Interviewer: What is the target, and where is the site?

Designer: It is a putative mRNA interferase, YoeB, from Bacteroidota. The site is a mostly helical surface with an adjoining strand.

Interviewer: The target sequence is: MGKYSVELVGTSKEDLQKIHKSGNKAIIKKIEALFLELSEHPQTGTGKPERLKNLPDMWSRRLDKKNRLLYTISEDLVVVYVVSLQGHYDDK

The starting binder, a nanobody numbered sequentially along its chain, is: QVQLQESGGGLVQPGGSLRLSCAASGTTSRLSDAGWYRQAPGKERELVASIFVLNVAFYAESVEGRFTISRDNVKNTLYLQMNSLKPEDTAMYYCRDYLSDSWGQGTQVTVSS

The two are predicted to dock like this:
């Protein structure tokens, strides 16, 4: 159980629904692992955690070559806000 | 192997409530990425609600505000609380564990007509 609550904001809920509909098990497993890491240690772990230069409170994690998870960390509220999971989720 | 057993279906009047349960068993079963689907006769099976790690939940637009998915990690059981039921909710409801790609046998929900 992690210290931080993980909450979906921005487009992230819709993005995650698209990923679920795609049935891509590899990305789904990666997201599950990343959400657990975000709840425990949001600044470290898999997917090459990086702060964005132009948005100093914004962090990214790579889901795969095409897809990234963007999030912010509130230490005051002890919450991680997942903002988007960008990418293409085709049915093909 | 993961085995899933649904229960809690039945006949209910419009506006009524039901709570579905899905008990999971097996060596790797945790229901960490799991969901409820439904299929009415002659229609495609559709996602109703899903739940991820830390109880992050998602709902189909048609059920949002009326249905609540939850999970008891101690009992290894997935729940679907269905309130304000409508005839359109009539379907066979299935539990799915995404990681094992396992499905239950289904439980029938019939909202009276």
């Amino acid at each position: 159980m992690g210290k931080y609550s993980v909450e979906l904001v921005g487009t992230s809920k819709e993005d995650l629904q698209k990923i679920h509909k795609s049935g891509n098990k590899a990305i789904i497993k990666k997201i599950e692992a990343l959400f657990l890491e975000l709840s425990e240690h949001p600044q470290t772990g898999t997917g090459k955690p990086e702060r964005l230069k132009n948005l100093p409170d914004m962090w990214s994690r790579r889901l795969d070559k095409k897809n990234r998870l963007l999030y912010t960390i509130s230490e005051d509220l002890v919450v991680v806000y997942v903002v988007s999971l960008q990418g293409h989720y085709d049915d093909k | 192997q993961v085995q899933l057993q649904e229960s809690g279906g039945g006949l209910v009047q419009p506006g009524g409530s039901l709570r579905l349960s899905c008990a999971a068993s097996g060596t790797t079963s945790r229901l960490s990425d799991a969901g409820w689907y439904r299929q009415a006769p002659g229609k495609e099976r559709e996602l109703v609600a899903s739940i991820f790690v830390l109880n992050v939940a998602f709902y189909a637009e048609s059920v949002e505000g009326r249905f609540t998915i939850s999970r008891d990690n101690v009992k290894n059981t997935l729940y679907l609380q269905m309130n304000s039921l409508k005839p359109e909710d009539t379907a066979m409801y299935y539990c799915r564990d995404y990681l094992s790609d396992s499905w239950g046998q289904g439980t029938q929900v019939t909202v009276s007509s």

Where do the answers come from?

Designer: Structures and binding changes alike are computational predictions, not measurements. Each variant is made from, and compared with, the best so far, called the working design.

Interviewer: Phe58Leu changes CDR2 of the starting binder, which has no reliable pose to read contacts from. Is it affinity-enhancing, affinity-reducing or neutral?

Designer: Affinity-enhancing in the prediction, so it is kept. Leu58 rests against target Lys13 and Gln17. A smaller, branched side chain may fit this helix better than a ring.

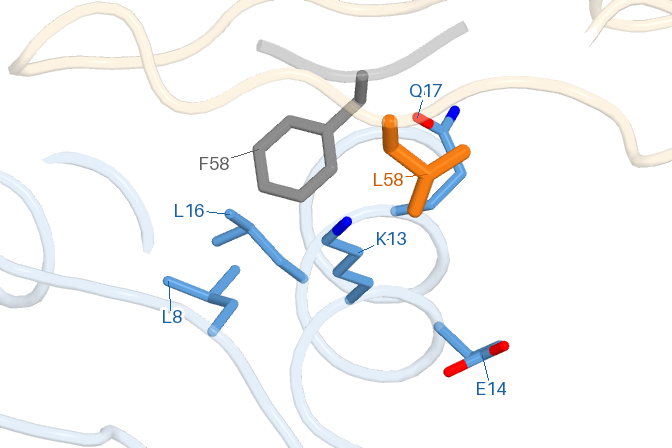
Phe58Leu, with the old side chain gray, the new one orange, and target residues including Lys13 and Gln17 blue. The close-ups each come from a single predicted structure, whose polar contacts are dashed; the discussion ignores those that don't recur across predictions.

Interviewer: In CDR2, Phe52 touches target Leu16 and His20, and Val56 touches target Leu8. What's the outcome of Phe52Tyr with Val56Ile?

Designer: A large predicted improvement, and both carry forward. Tyr52 keeps the same partners, while Ile56 also reaches target Phe35. Fuller hydrophobic packing may help, though neither mutation is tested alone.

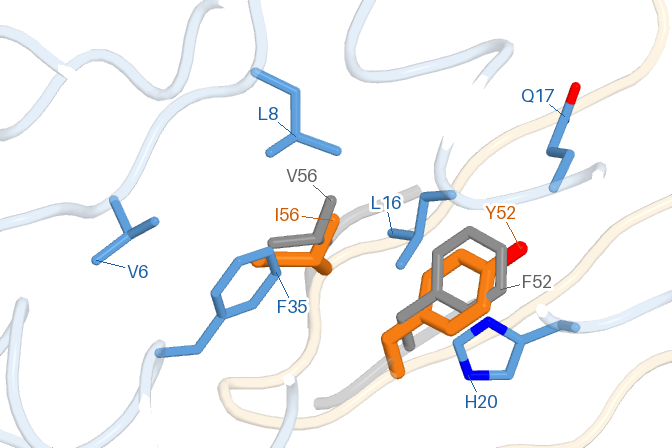
Phe52Tyr and Val56Ile beside target Leu8, Leu16, His20 and Phe35.

Interviewer: Tyr98 in CDR3 lies against target His20. Does Tyr98Glu make a weaker binder?

Designer: Yes, weaker as modelled, so it is dropped. Glu98 still touches His20 and gains a backbone hydrogen bond to target Lys25, but binder Ser32 and Asp33 lose contacts with target Glu32, which may outweigh that gain.

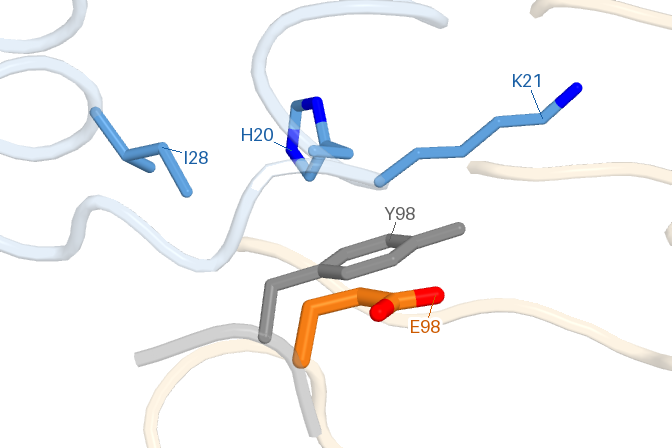
Tyr98Glu beside target His20, Lys21 and Ile28.

Interviewer: Ser50 in CDR2 has no consistent target contact. Your call on Ser50Asn: keep, cut or indifferent?

Designer: Keep; predicted binding improves greatly. Asn50 only grazes target His20, which hardly explains so much. The benefit may be indirect, since binder Tyr98 gains a hydrogen bond to the His20 backbone and Leu58 reaches target Leu16.

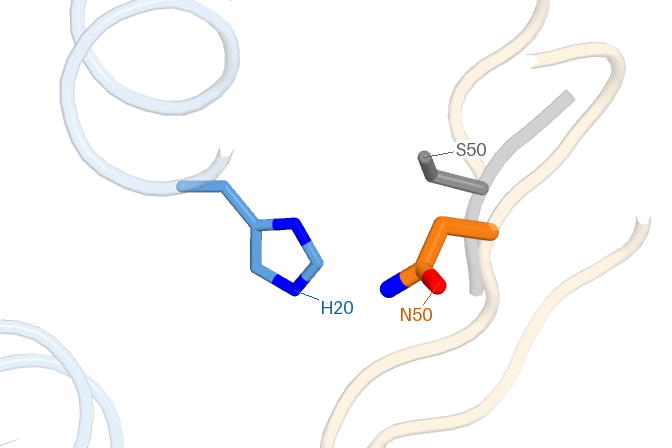
Ser50Asn beside target His20.

Interviewer: Besides that bond, Tyr98 now contacts target His20, Lys25 and Ile28. In this setting, does Tyr98Glu bind more tightly or more loosely?

Designer: More loosely, by prediction, so tyrosine stays. Glu98 hydrogen-bonds to His20, but binder Asp33 loses its own bond there. Glutamate also misses Ile28, so lost packing may contribute.

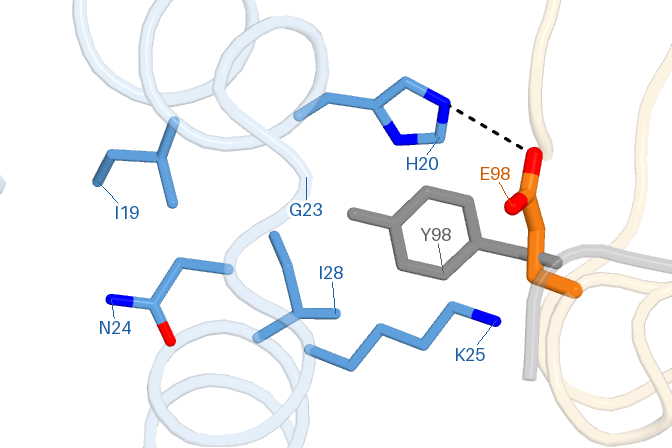
Tyr98Glu beside target His20, Lys25 and Ile28.

Interviewer: Tyr98 retains its contacts, then, while Asn50 grazes target His20 and CDR3's Asp101 grazes target Lys25. Does combining Asn50Asp, Tyr98Trp and Asp101Thr do anything?

Designer: Yes, it greatly weakens computed binding and is discarded. None of the new residues holds a steady target contact. Losing the grip around His20 is a plausible cause, but the blame can't be divided.

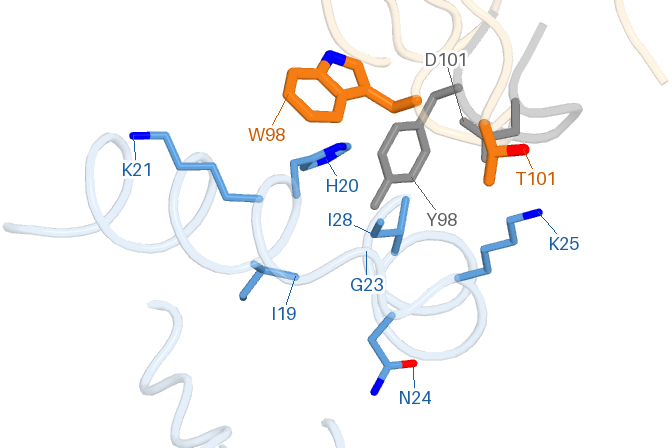
Tyr98Trp and Asp101Thr beside target His20, Lys25 and Ile28.

Interviewer: In CDR2, Asn50 grazes target His20, Tyr52 meets target Leu16 and His20, and Leu54 nestles among target Val6, Phe35, Leu36 and Ser39. How do you classify Asn50Phe, Tyr52Leu and Leu54Asn together?

Designer: Strongly affinity-reducing in the model, so none is kept. No reliable pose emerges, leaving the new contacts unknown. Putting polar asparagine into a largely hydrophobic patch is one possible cost.

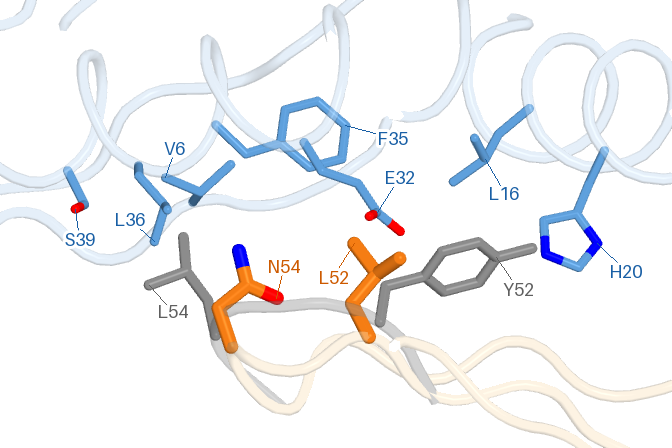
Tyr52Leu and Leu54Asn, laid onto the earlier design's pose, beside target Leu16, His20, Phe35 and Leu36.

Interviewer: Asp33 in CDR1 hydrogen-bonds to target His20 and sits against target Glu32, a like charge. Asp101 brushes target Lys25. What comes of Asp33Tyr with Asp101Glu?

Designer: A reduction in predicted binding, so both are dropped. Tyr33 keeps the His20 bond and reaches target Ile28, and Glu101 forms a salt bridge with Lys25. However, binder Tyr52 leaves His20 and Leu54 leaves target Ser39, suggesting that CDR2 is disturbed.

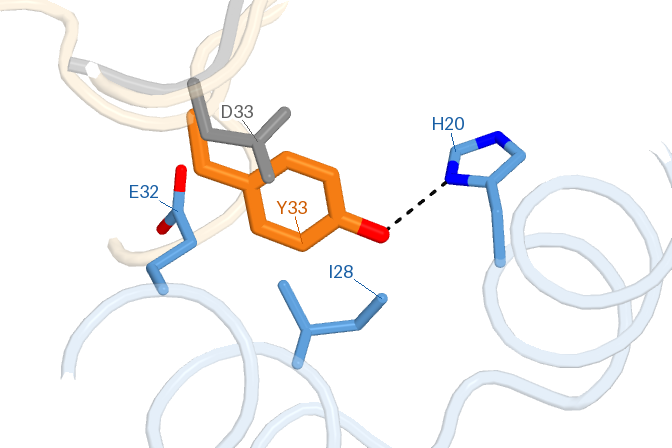
Asp33Tyr beside target His20, Ile28 and Glu32.

Interviewer: With Asp33 back against target His20 and Glu32, does Asp33Tyr alone weaken the binder?

Designer: Yes, it is predicted to be far weaker, and is set aside. Tyr33 again meets target His20 and Ile28, but binder Tyr52 and Tyr98 lose contacts with His20, perhaps through crowding. Glu101 apparently softens the damage in the preceding variant, although Asp101 also bridges to target Lys25 here.

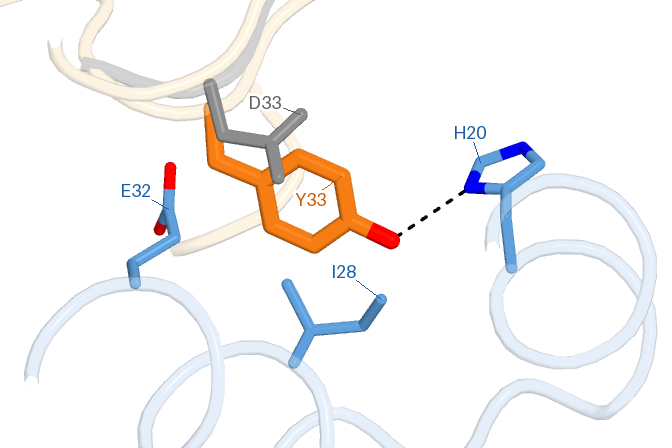
Asp33Tyr with target His20, Ile28 and Glu32.

Interviewer: Val53 in CDR2 leans on target Glu32, Phe35 and Leu36, and Asp101 still brushes target Lys25. Keep or cut Val53Phe with Asp101Glu?

Designer: Cut; modelled binding worsens sharply. Glu101 makes its salt bridge, but Phe53 trades Leu36 for target Ile31, and binder Leu54 loses target Leu36 and Ser39. The ring may be too bulky to let its neighbour settle.

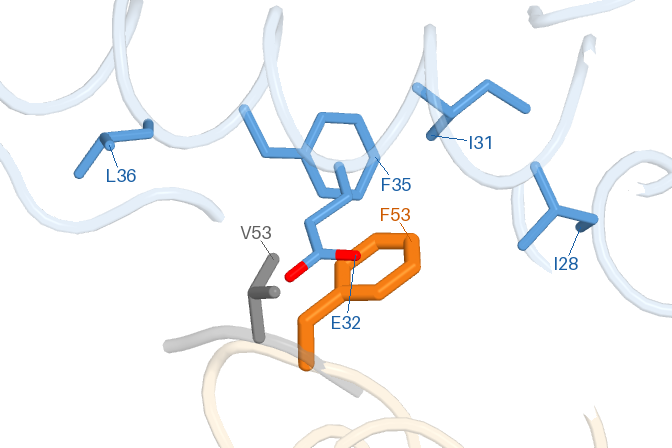
Val53Phe beside target Ile31, Glu32, Phe35 and Leu36.

Interviewer: Binder Asp33, Tyr52 and Tyr98 all touch target His20, and their other partners include target Glu32, Leu16 and Ile28, respectively. Is binding tighter or looser with Asp33Tyr, Tyr52Met and Tyr98Ile?

Designer: Far looser in the prediction, so the working design stands. Of these residues, only Ile98 still touches His20. Tyr33 lies on Ile28 and Glu32, and Met52 on target Leu16, Glu32 and Phe35. The missing hydrogen bonds to His20 may matter.

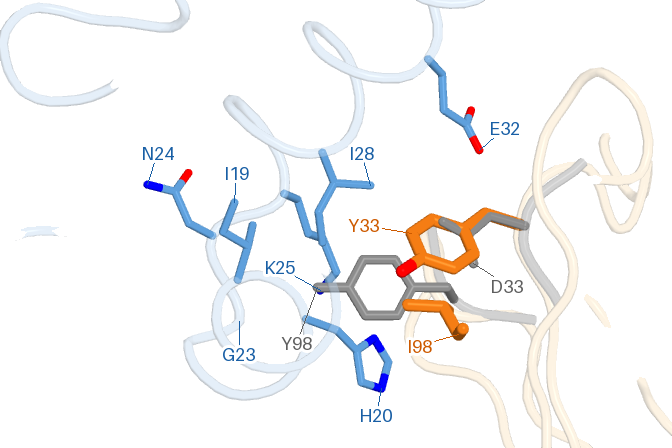
Asp33Tyr and Tyr98Ile beside target His20, Lys25, Ile28 and Glu32.

Interviewer: Asp33 and Tyr98 still hydrogen-bond to target His20, and Leu99 in CDR3 touches target Lys29. Do Asp33Tyr, Tyr98Asp and Leu99Tyr together change anything?

Designer: Yes, they strengthen predicted binding and join the working design. Tyr33 bonds to His20, as does framework Tyr37. Asp98 touches His20 and makes a backbone hydrogen bond to target Lys25. Tyr99 spans target Ile28 and Lys29 and hydrogen-bonds to target Glu32.

Perhaps a smaller residue at 98 leaves room for Tyr33 while Tyr99 replaces lost packing. Shrinking 98 doesn't rescue the preceding variant, though, so the credit belongs to the combination.

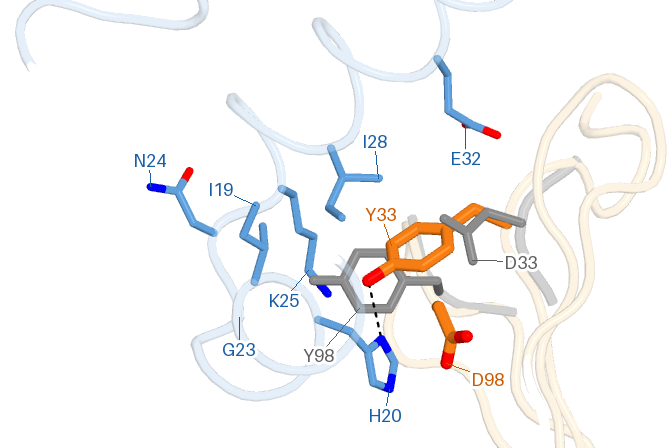
Tyr98Asp and Asp33Tyr beside target His20, Lys25, Ile28 and Glu32.

Interviewer: Tyr99 holds those contacts, CDR1's Ser32 skims target Glu32, and Ile56 covers target Val6, Leu8 and Phe35. How do you classify Ser32Asn, Ile56Asp and Tyr99Asp?

Designer: Strongly affinity-reducing as computed, and not kept. The pose shifts, leaving only faint contacts at these positions: Asn32 with target Glu32 and Leu36, Asp56 with target Leu16 and His20, and Asp99 with target Lys29. Burying a charge is costly, so aspartate probably suits Ile56's hydrophobic patch poorly.

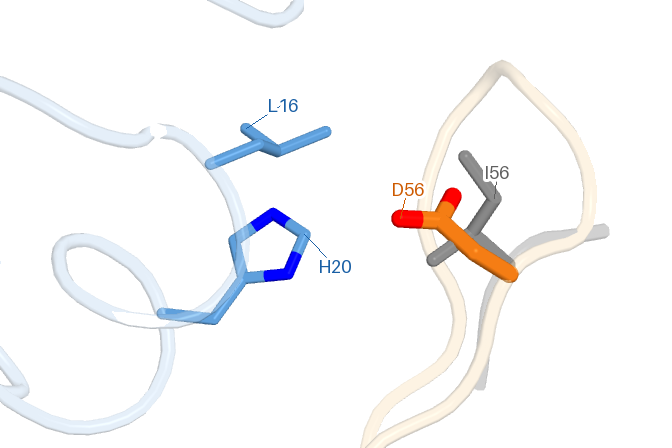
Ile56Asp, with the old binder laid onto the new pose, beside target Leu16 and His20.

Interviewer: Val53 rests on target Glu32, Phe35 and Leu36, and Tyr99 on target Ile28 and Lys29. Both hydrogen-bond to Glu32. What's the outcome of Val53Ile with Tyr99Glu?

Designer: A large predicted reduction, so neither stays. Ile53 preserves valine's contacts, whereas Glu99 only skims target Lys25 and Lys29. Losing the ring and bringing an acid near Glu32 could both hurt, though isoleucine may share the blame.

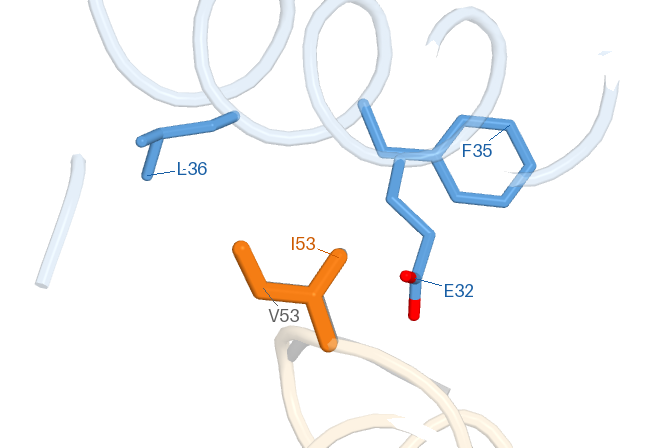
Val53Ile beside target Glu32, Phe35 and Leu36.

Interviewer: Tyr33 touches target His20 and Ile28, hydrogen-bonding to the histidine. Is Tyr33Phe a weaker binder?

Designer: Yes, much weaker by prediction, so tyrosine remains. Phe33 retains only Ile28. Binder Tyr37 also loses its bond to His20, and Asp98 its backbone bond to target Lys25. Although binder Tyr52 picks up a bond to His20, the hydroxyl of Tyr33 seems to organize this region.

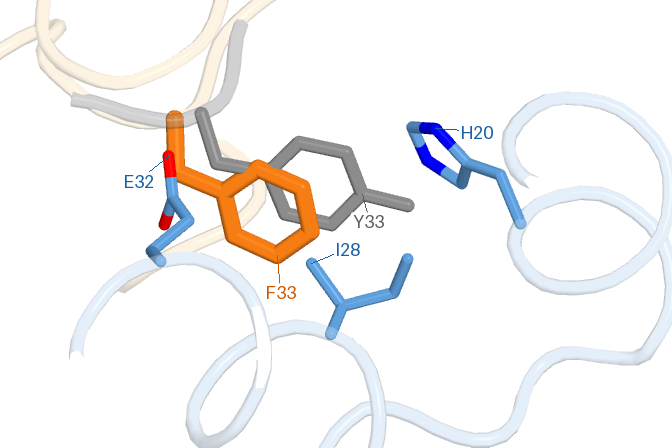
Tyr33Phe beside target His20, Ile28 and Glu32.

Interviewer: Ser32 skims target Glu32, and Leu58 lies along target Lys13, Leu16 and Gln17. What's your call on Ser32Asp with Leu58Phe?

Designer: Cut; expected binding worsens. Asp32 puts a negative charge near Glu32, and Phe58 extends to target His20, while binder Tyr37 and Asn50 lose their bonds to that histidine. Repulsion, crowding or both may be responsible.

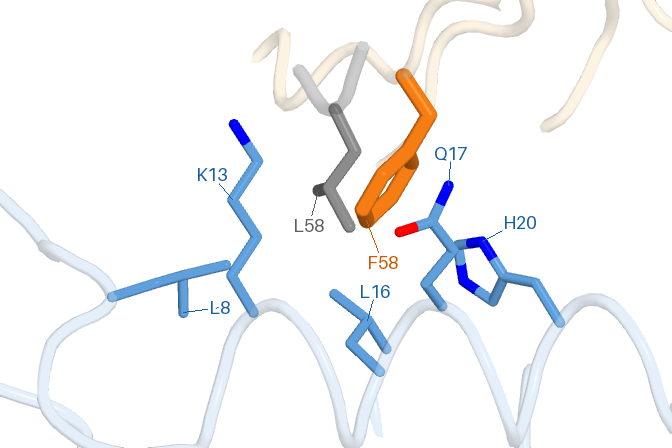
Leu58Phe beside target Lys13, Leu16, Gln17 and His20.

Interviewer: Leu58 keeps its partners, and Val53 meets target Phe35, Leu36 and Glu32, with a backbone bond to the last. Does Val53Ile with Leu58Met bind more tightly or more loosely?

Designer: Much more loosely, as modelled, so both are dropped. Ile53 keeps the packing but loses the bond, and Met58 trades target Gln17 for target Leu8. Binder Tyr33 and Tyr37 lose their bonds to target His20, suggesting that even conservative swaps can unsettle other parts of the interface.

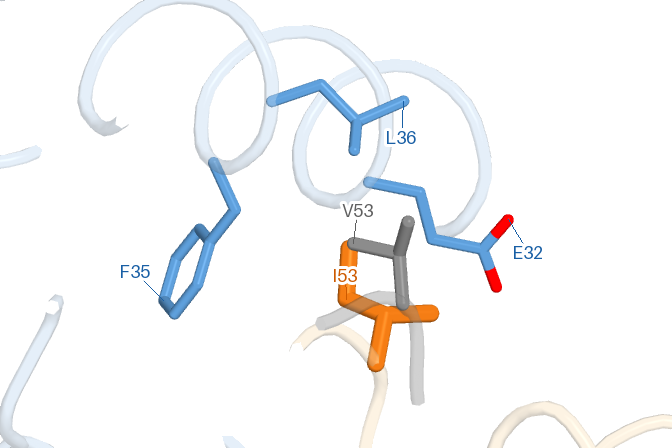
Val53Ile with target Glu32, Phe35 and Leu36.

Interviewer: Which design comes out best overall?

Designer: The one carrying Asp33Tyr, Ser50Asn, Phe52Tyr, Val56Ile, Phe58Leu, Tyr98Asp and Leu99Tyr. It has a confidently modelled interface and is predicted to bind far better than the start.

Its sequence is: QVQLQESGGGLVQPGGSLRLSCAASGTTSRLSYAGWYRQAPGKERELVANIYVLNIALYAESVEGRFTISRDNVKNTLYLQMNSLKPEDTAMYYCRDDYSDSWGQGTQVTVSS

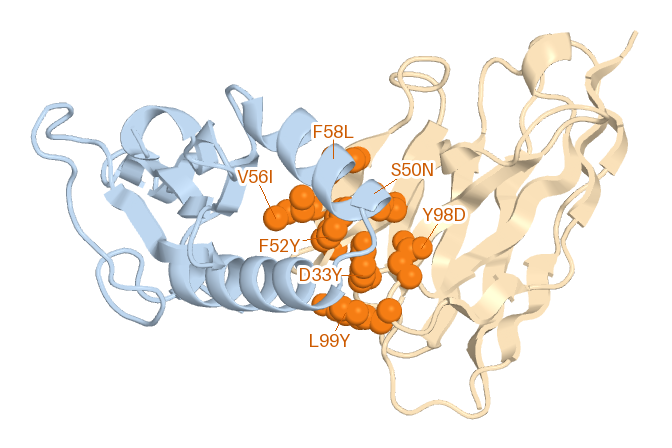
The whole final complex, with the target pale blue, the binder pale orange, and side chains that differ from the start as orange spheres.

Interviewer: What does this target want from a binder?

Designer: The predictions favor aliphatic side chains in CDR2. Val53, Leu54 and Ile56 cover the hydrophobic patch of target Val6, Leu8, Phe35 and Leu36, while Leu58 lies along target Lys13, Leu16 and Gln17.

They also favor hydrogen-bonding partners around target His20, supplied by binder Tyr33, Tyr37 and Asn50. Binder Tyr52 and Tyr99 add aromatic packing on target Ile28, and Asp98 and Asp101 engage target Lys25 through a backbone bond and a salt bridge, respectively. Context matters, since introducing Tyr33 pays off only in the variant that also has Asp98 and Tyr99.

The predictions argue against removing Tyr33's hydroxyl or replacing Tyr98 with glutamate alone. With less certainty, because those mutations come in groups, they disfavor extra bulk at binder position 53, polar residues at 54 and 56, and acids at 32 and 99, near target Glu32.